# Minibinder design against a Cyclobacteriaceae cAMP-binding domain

The target was a Cyclobacteriaceae cAMP-binding domain, from CRP or a regulatory subunit of cAMP-dependent protein kinases.

Target sequence: MKNLPFEILGNKNYAHLGNQVSELEMDKGVFLYQPPQRITPIYEIVQGSVKIGAYSPEGDEVCYDILKPGDFFGNLQYLNGQFSEFSKTLTSARLRAYDHSFFKKIILEIPEIGEWFNYQVVSRWCRAEDRLFAVRSLDAIEKVKRILPHFQETISDAQGINHHLMSLITYQDIADLTGLTRQTVSKVLKDELVGRPKLSGRTRQKA

Starting binder: MDEEKRERIRRYIRVFRQFPDRAERRFRRLRGHKGGDNPADVELLARRLRQQFYQVISFLEDILRDDEEKS

Here is the predicted structure of the unmutated complex.
């Protein structure tokens, strides 16, 4: 488990975070932001899962990412015309919302948080770069195989119910993440998952 | 003390400015492959990646600018 900003702040005795970091609880299927909204806090997922996406010209959802506990999201820096994503809960979710100015401050003032941020940026770049090259160089089976491990994790929602991440996403979400058609994804998953234990639906248990 | 903090942020910026060039070199190695049948798609994705990185750099530069106004 990586050191998260909230844990680092606690270790440094930051009192009165309530003005700078808020806690939120959201039901399943709720948008935290969507176009035309462009100003957001920086969100952290404590429990649950969130889908990041955008709308096609036809109005269909296009998945950019599926997030889990420990992930951060939101508009880091508004550059005119460059923020058009939505975020929507896939489960009930507990979140922390960081004031944007405070987030800047702690990156500057607290070296451990600055290094955490640097790691997040490098990690995001590496994933995006690999996705970019996979579009050109891998066949359909390998594209799907490359992303499946990201969804083998079980997470707990805000009600303490466990979910296997694979059960929270659709074939269309996988298609969006791999650059394939939904039909191709469905075929690959059936061919590759025949005879393996199915990890679908939510699992009922306490956190 | 404050200068050490600012120099750390400057170090992050220097490191991050190198990544767009690395991506460009990788894309050149793939030019002419069958995946190159959609060169506009690859170029668009690469541009989006660079824009996202410049957004991060702008964020870090804002941190430095805000701190300098306190000096």
């Amino acid at each position: 488990m990586k050191n998260l900003p909230f844990e680092i702040l606690g270790n440094k005795n930051y009192a009165h975070l309530g003005n700078q970091v808020s806690e939120l609880e959201m039901d399943k299927g709720v948008f935290l932001y969507q176009p035309p909204q462009r100003i957001t806090p920086i969100y952290e997922i404590v429990q649950g899962s969130v889908k990041i996406g955008a709308y096609s010209p036809e109005g269909d959802e296009v998945c950019y990412d599926i997030l889990k506990p420990g992930d951060f999201f939101g508009n880091l820096q508004y550059l005119n015309g460059q923020f058009s994503e939505f975020s929507k809960t896939l489960t009930s979710a507990r979140l922390r919302a960081y004031d944007h100015s405070f987030f800047k401050k702690i990156i500057l003032e607290i070296p451990e948080i600055g290094e955490w941020f640097n790691y997040q940026v490098v990690s995001r770049w590496c994933r995006a770069e690999d996705r970019l090259f996979a579009v050109r160089s891998l066949d359909a089976i390998e594209k799907v195989k490359r992303i499946l491990p990201h969804f083998q994790e079980t997470i707990s929602d805000a009600q303490g119910i466990n979910h296997h991440l694979m059960s929270l996403i659709t074939y269309q979400d996988i298609a969006d993440l791999t650059g394939l058609t939904r039909q191709t994804v469905s075929k690959v998953l059936k061919d590759e998952l025949v005879g393996r234990p199915k990890l679908s639906g939510r699992t009922r248990q306490k956190a | 003390m404050d200068e050490e903090k600012r120099e750390r942020i400057r170090r992050y910026i220097r490191v991050f400015r190198q990544f767009p060039d690395r991506a460009e070199r990788r894309f050149r190695r793939l030019r002419g492959h069958k995946g190159g049948d959609n060169p506009a798609d690859v170029e668009l994705l690469a541009r989006r990646l660079r824009q996202q990185f410049y957004q991060v750099i702008s964020f870090l530069e804002d941190i430095l600018r805000d701190d300098e106004e306190k000096s």

All structures and effects here came from structure prediction, and binding was never measured.

## Step 1: R8F, S58E, D62T

Binder Arg8, in helix 1, hydrogen-bonded to the target's Ile107 and Leu108 backbone and touched Pro111. In helix 2, Ser58 grazed target Gln77 and Leu79, while Asp62 hydrogen-bonded to Gln77.

The variant was expected to be a much weaker binder, so the starting design remained the parent. It could not be placed reliably on the target, perhaps partly because phenylalanine cannot donate arginine's hydrogen bonds.

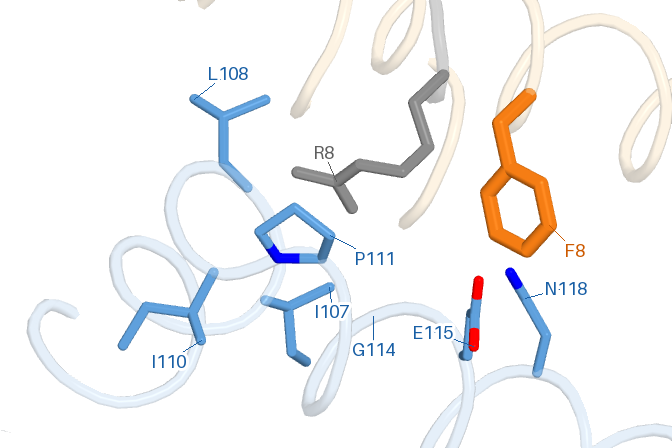
R8F near target Ile107, Leu108 and Pro111, with the old side chain gray, the new one orange and target residues blue. Throughout, dashed lines are the polar contacts of just the one model drawn; some don't hold up in repeat predictions, and the text doesn't count them.

## Step 2: R8Q, L45V, R48K

Alongside Arg8, these swaps replaced two helix 2 residues: Leu45, against target Leu132, and Arg48, which brushed Tyr64.

A weaker binder was expected, and the parent stayed. Val45 and Lys48 both met their predecessors' partners, but Gln8 kept only target Pro111. It was probably too short to reach the backbone carbonyls.

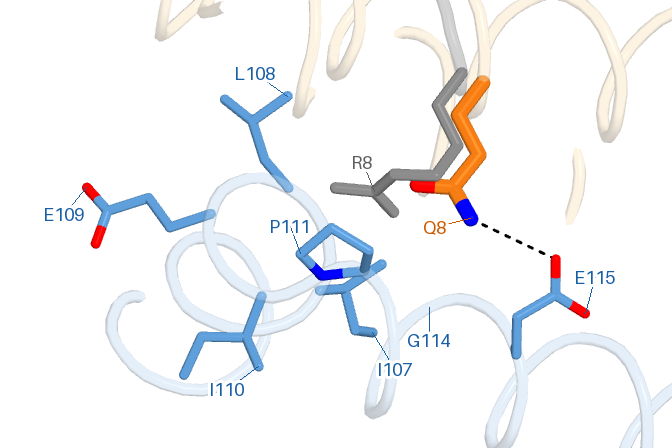
R8Q beside target Ile107, Leu108 and Pro111.

## Step 3: F27A, L45Q, F53Y

Binder Phe27, in helix 1, lay against target Leu132 and Phe133. In helix 2, Leu45 touched Leu132, and Phe53 touched Val121 and Trp125.

Expected to be a stronger binder, this design became the parent. Ala27 retained target Phe133. Gln45 kept Leu132 and hydrogen-bonded to the Asp176 backbone, while Tyr53 hydrogen-bonded to Glu129 and the Trp125 backbone. Adding polar tips while preserving some packing plausibly helped, though no swap was tested alone.

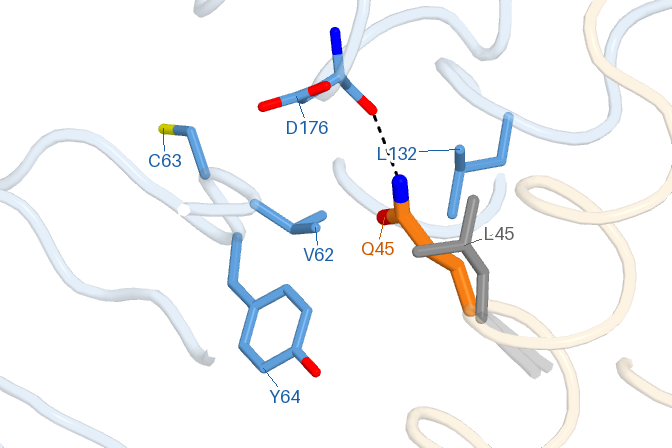
L45Q near target Leu132 and Asp176, with the old binder overlaid on the new pose.

## Step 4: F19K, L49V, S58T

In the new parent, helix 1's Phe19 covered target Val122 and Cys126. Leu49, in helix 2, met Glu129 and Phe133, and Ser58 hydrogen-bonded to Gln77.

The swaps were expected to give a weaker binder and were dropped. Lys19 moved to target Trp125, Val49 shifted to Trp125 and Ala128, and Thr58 lost the hydrogen bond. Reduced hydrophobic coverage may have been the cost.

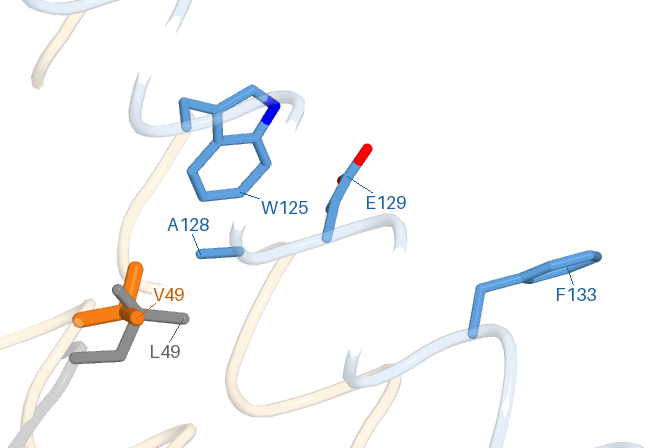
L49V among target Trp125, Ala128, Glu129 and Phe133.

## Step 5: R22K, A23Q, I63M

In helix 1, Arg22 formed a salt bridge with target Glu129, which Ala23 also touched. Helix 2's Ile63 rested on Lys104, Ile107 and Leu108.

Expected binding was essentially unchanged, and the parent was kept. Lys22 lost the bridge, but Gln23 hydrogen-bonded to target Glu129, possibly compensating. Met63 covered the same patch as isoleucine.

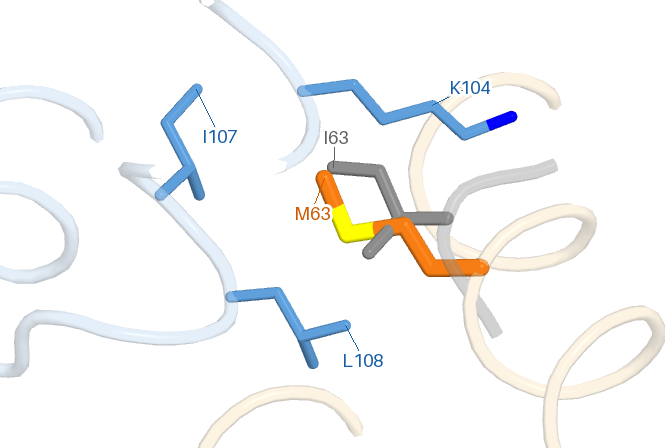
I63M against target Lys104, Ile107 and Leu108.

## Step 6: R8L, R26Q

Two helix 1 arginines were replaced: Arg8, with its bonds to the target backbone, and Arg26, which bridged target Glu129 and Asp130 and leaned on Phe133.

This pair was expected to make a weaker binder and was discarded. Leu8 kept only target Pro111, and Gln26 only Phe133. Binder Tyr12 also lost hydrogen bonds. Packing alone apparently could not replace the arginines' polar interactions.

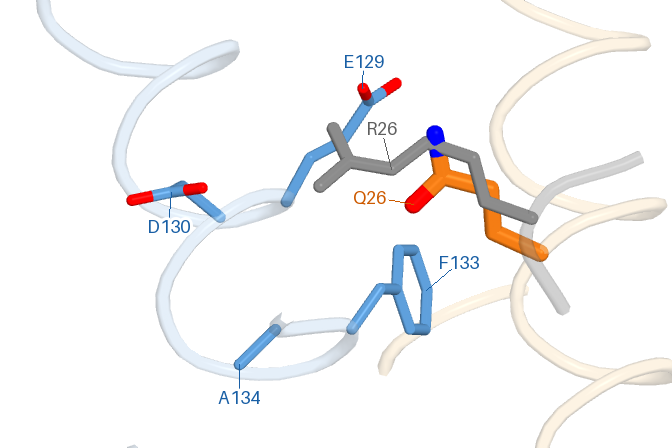
R26Q near target Glu129, Asp130 and Phe133.

## Step 7: K5R, F19Q, L30N

Along helix 1, Lys5 paired with target Glu109, Phe19 covered Val122 and Cys126, and Leu30 touched Phe133 and Val135.

The parent stayed, as the variant was expected to be a weaker binder. Arg5 traded the salt bridge for contact with target Leu108, and Gln19 only grazed Glu129. Those losses seemingly outweighed Asn30's hydrogen bond to the Phe133 backbone.

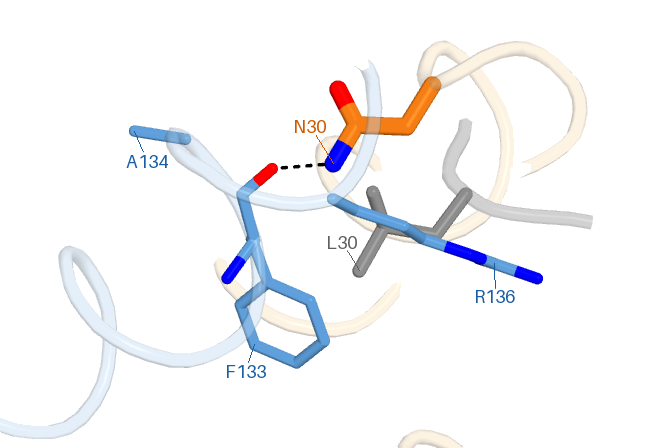
L30N near target Phe133 and Arg136, with the old binder overlaid on the new pose.

## Step 8: A23F, D37Y, Q52K

Binder Ala23 touched target Glu129, the loop's Asp37 touched Leu180, and helix 2's Gln52 touched Trp125.

The variant was expected to bind about as well as the parent and was not adopted. Phe23 added target Phe133, Tyr37 added Lys143, and Lys52 bridged to Glu85. Losses elsewhere, including binder Arg26's bridge to target Asp130, may have cancelled these gains.

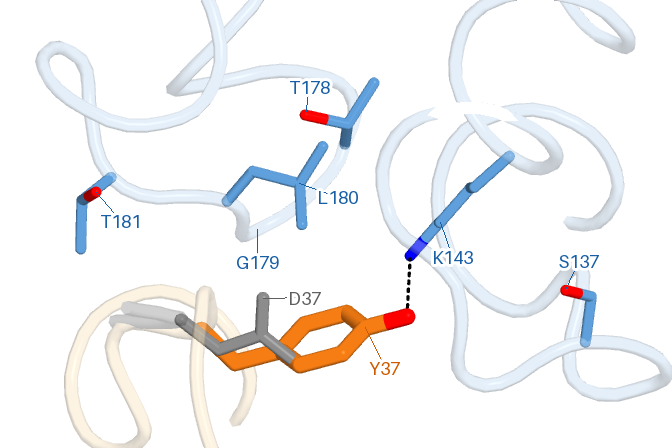
D37Y beside target Lys143 and Leu180.

## Step 9: L30I, Q52F, F59I

Binder Leu30 met target Phe133 and Val135, and Gln52 met Trp125. Phe59, in helix 2, sat among Leu76, His100, Phe103, Lys104, Ile107 and Phe117.

No clear change in binding was expected, so the parent remained. Ile30 kept target Phe133, and Ile59 only Phe103 and Lys104. Phe52's new packing on Leu76 and Arg124 may have offset the emptier pocket.

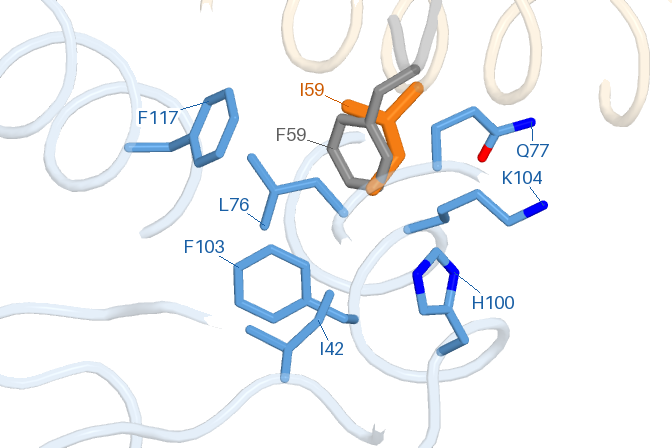
F59I among target Leu76, Phe103, Lys104 and Phe117.

## Step 10: R26Y, F59A, L60F

These swaps replaced the salt-bridging Arg26, the pocket-filling Phe59 and its helix 2 neighbor Leu60, which touched target Phe117.

A far weaker binder was expected, and it was set aside. No dependable pose emerged. Losing a positive charge and most of a hydrophobic anchor together was a plausible cause.

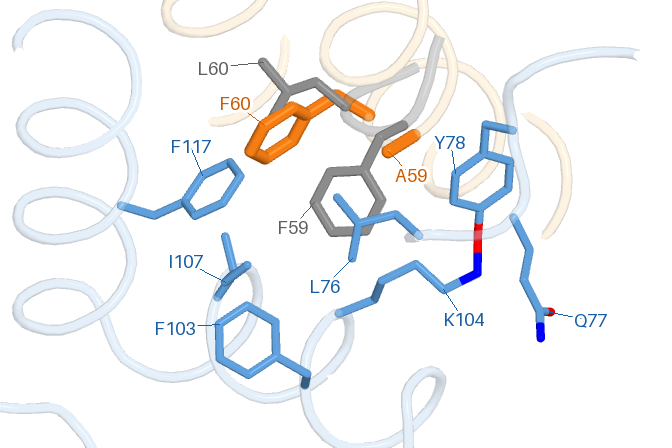
F59A and L60F near target Leu76, Phe103 and Phe117.

## Step 11: N38A, D41E

The loop's Asn38 skimmed target Gly179 and Leu180, while helix 2's Asp41 had no lasting partner.

Expected binding stayed level, and the parent was retained. Ala38 still only skimmed that target loop, and Glu41 found no partner, suggesting that neither side chain contributed much.

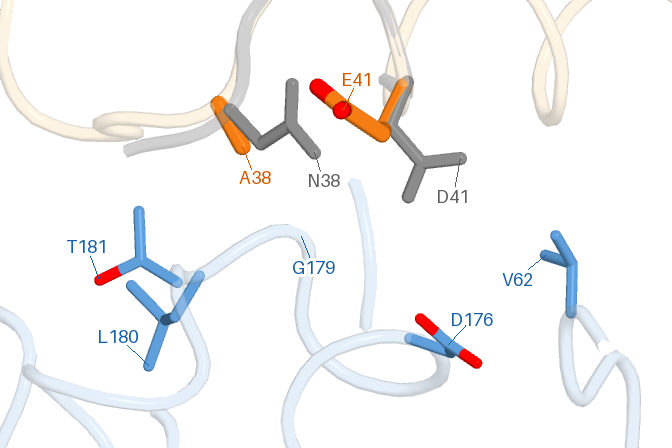
N38A and D41E near target Gly179, Leu180 and Thr181.

## Step 12: R26E, L30K, L60F

Binder Arg26 bridged target Glu129 and Asp130, Leu30 rested on Phe133 and Val135, and Leu60 touched Phe117.

The result was expected to be a weaker binder and was not kept. Phe60 held target Phe117, but Lys30 made only glancing contacts. Glu26 lost both bridges and was probably repelled by the acidic pair.

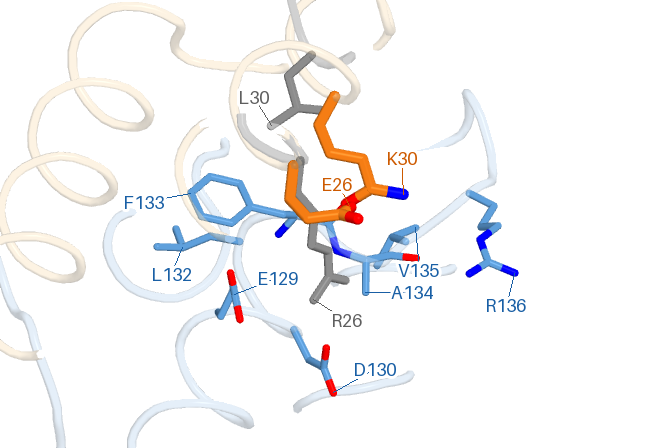
L30K and R26E near target Glu129, Asp130 and Phe133.

## Step 13: R8P, F16R, R22L

In helix 1, Arg8 bonded to the target backbone, Phe16 lay on target Asn118, Val121 and Val122, and Arg22 paired with Glu129.

Expected to be a much weaker binder, the variant was abandoned. Its pose was uncertain. Proline could have distorted the helix, and Arg16 would have put a charge against valines.

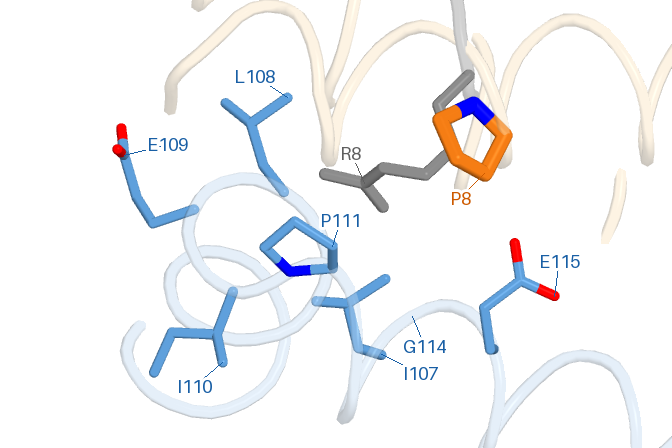
R8P near target Ile107, Leu108 and Pro111, with the variant overlaid on the parent's pose.

## Step 14: F16Y, A23L, S58D

Binder Phe16 lay on target Asn118, Val121 and Val122, Ala23 touched Glu129, and Ser58 hydrogen-bonded to Gln77.

This combination was expected to be a stronger binder and became the parent. Tyr16 kept both target valines, added Trp125 and hydrogen-bonded to Asn118. Leu23 reached Phe133, while Asp58 kept the Gln77 bond and added Leu79. Extending contacts while keeping existing partners likely helped, though the credit could not be divided.

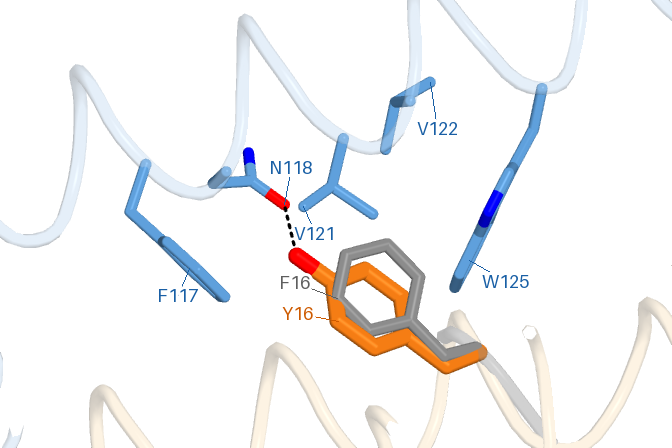
F16Y against target Asn118, Val121, Val122 and Trp125.

## Step 15: L30H, A40E

Binder Leu30 now touched only target Phe133, and helix 2's Ala40 had no stable contact.

Again a stronger binder was expected, and it replaced the parent. His30 stayed on target Phe133 and Glu40 remained unpartnered, so their own contacts did not explain the gain. The binder loop may have settled better: the Gly36 backbone now hydrogen-bonded to target Thr181 and Thr184, and the Asn38 backbone to Gly179.

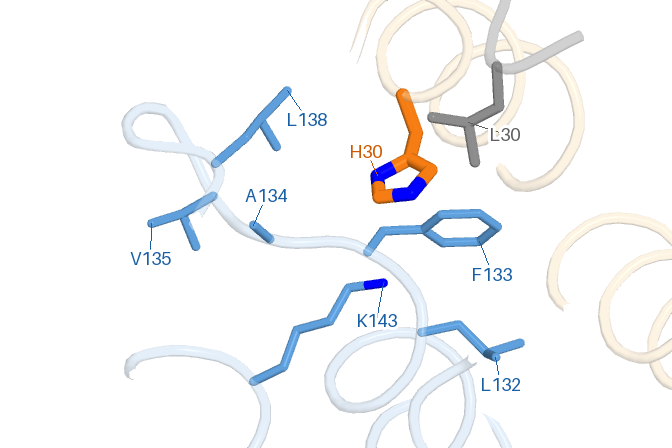
L30H beside target Phe133 and Leu138.

## Step 16: R48H, D58A

In helix 2, Arg48 rested on target Tyr64 and Asp58 on Gln77.

The variant was expected to be a comparable binder, leaving the parent in place. His48 kept target Tyr64, while Ala58 only brushed Gln77 and Leu79. Binder Gln55 gained hydrogen bonds to target Asn75 and the Gln77 backbone, perhaps making up the difference.

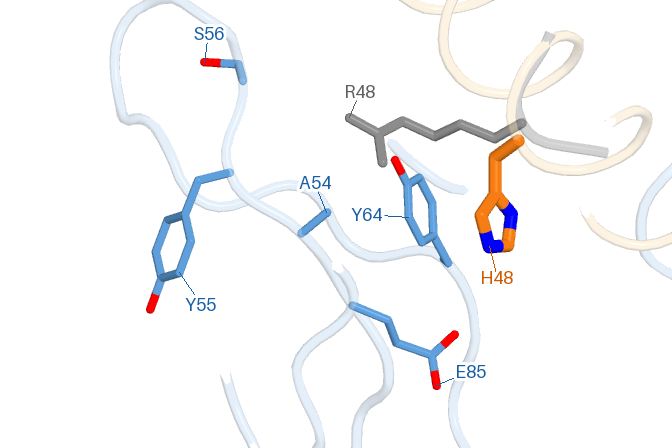
R48H beside target Tyr64 and Glu85.

## Step 17: K5Q, Y12R, Y53F

In helix 1, Lys5 touched target Glu109, and Tyr12 packed on Gly114, Glu115 and Asn118, hydrogen-bonding to the first two. Helix 2's Tyr53 met Trp125 and hydrogen-bonded to Glu129.

The swaps were expected to yield a far weaker binder and were dropped. No trustworthy pose was found. Since the starting design had docked with Phe53, losing Tyr12 seemed a likelier cause, though it was not isolated.

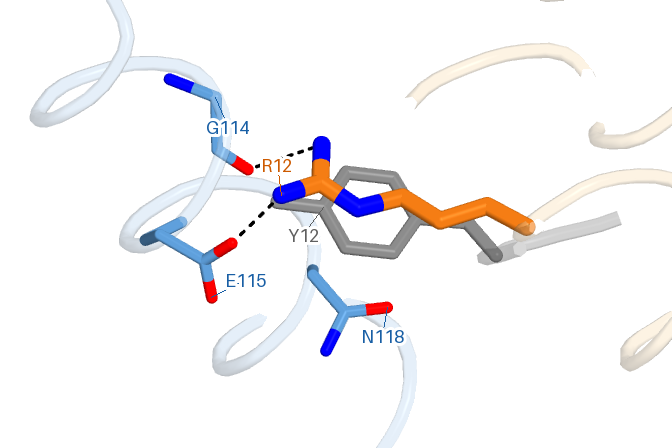
Y12R near target Gly114, Glu115 and Asn118.

## What the predictions favored

The best design came from step 15 and carried F16Y, A23L, F27A, L30H, A40E, L45Q, F53Y and S58D. It was expected to be a much stronger binder than the starting design, with a confidently modelled interface.

Final binder: MDEEKRERIRRYIRVYRQFPDRLERRARRHRGHKGGDNPEDVELQARRLRQQYYQVIDFLEDILRDDEEKS

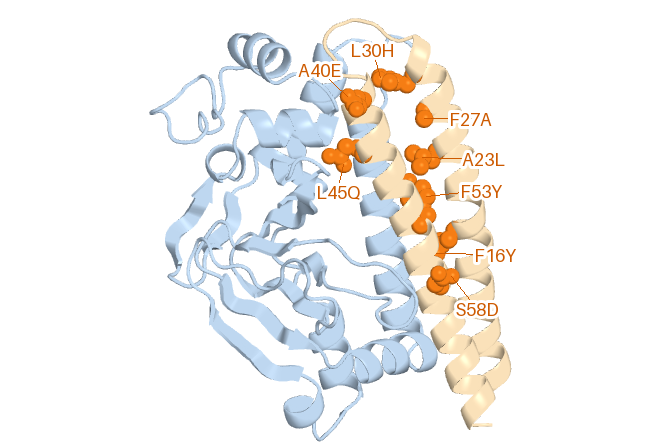
The final complex, with the target pale blue, the binder pale orange and side chains changed from the start as orange spheres.

Most inferences rested on grouped swaps. On helix 1, the predictions favored Arg8 for the target's Ile107 and Leu108 backbone, and Arg26 for its acidic Glu129 and Asp130. They also favored aromatics at binder positions 12, 16 and 19, along the target helix from Gly114 to Trp125.

On helix 2, binder positions 59 and 63 suited sizeable hydrophobic side chains around target Phe103, Lys104 and Ile107. Tyr53 and Gln45, like Tyr16, combined packing with hydrogen bonds. The binder loop paired its backbone with the target's near Gly179 and Thr181, while positions 38, 41 and 48 tolerated change.

The predictions argued against replacing Arg8, Tyr12 or Arg26, putting arginine at 16 or polar residues at 19, and shrinking Phe59 to alanine.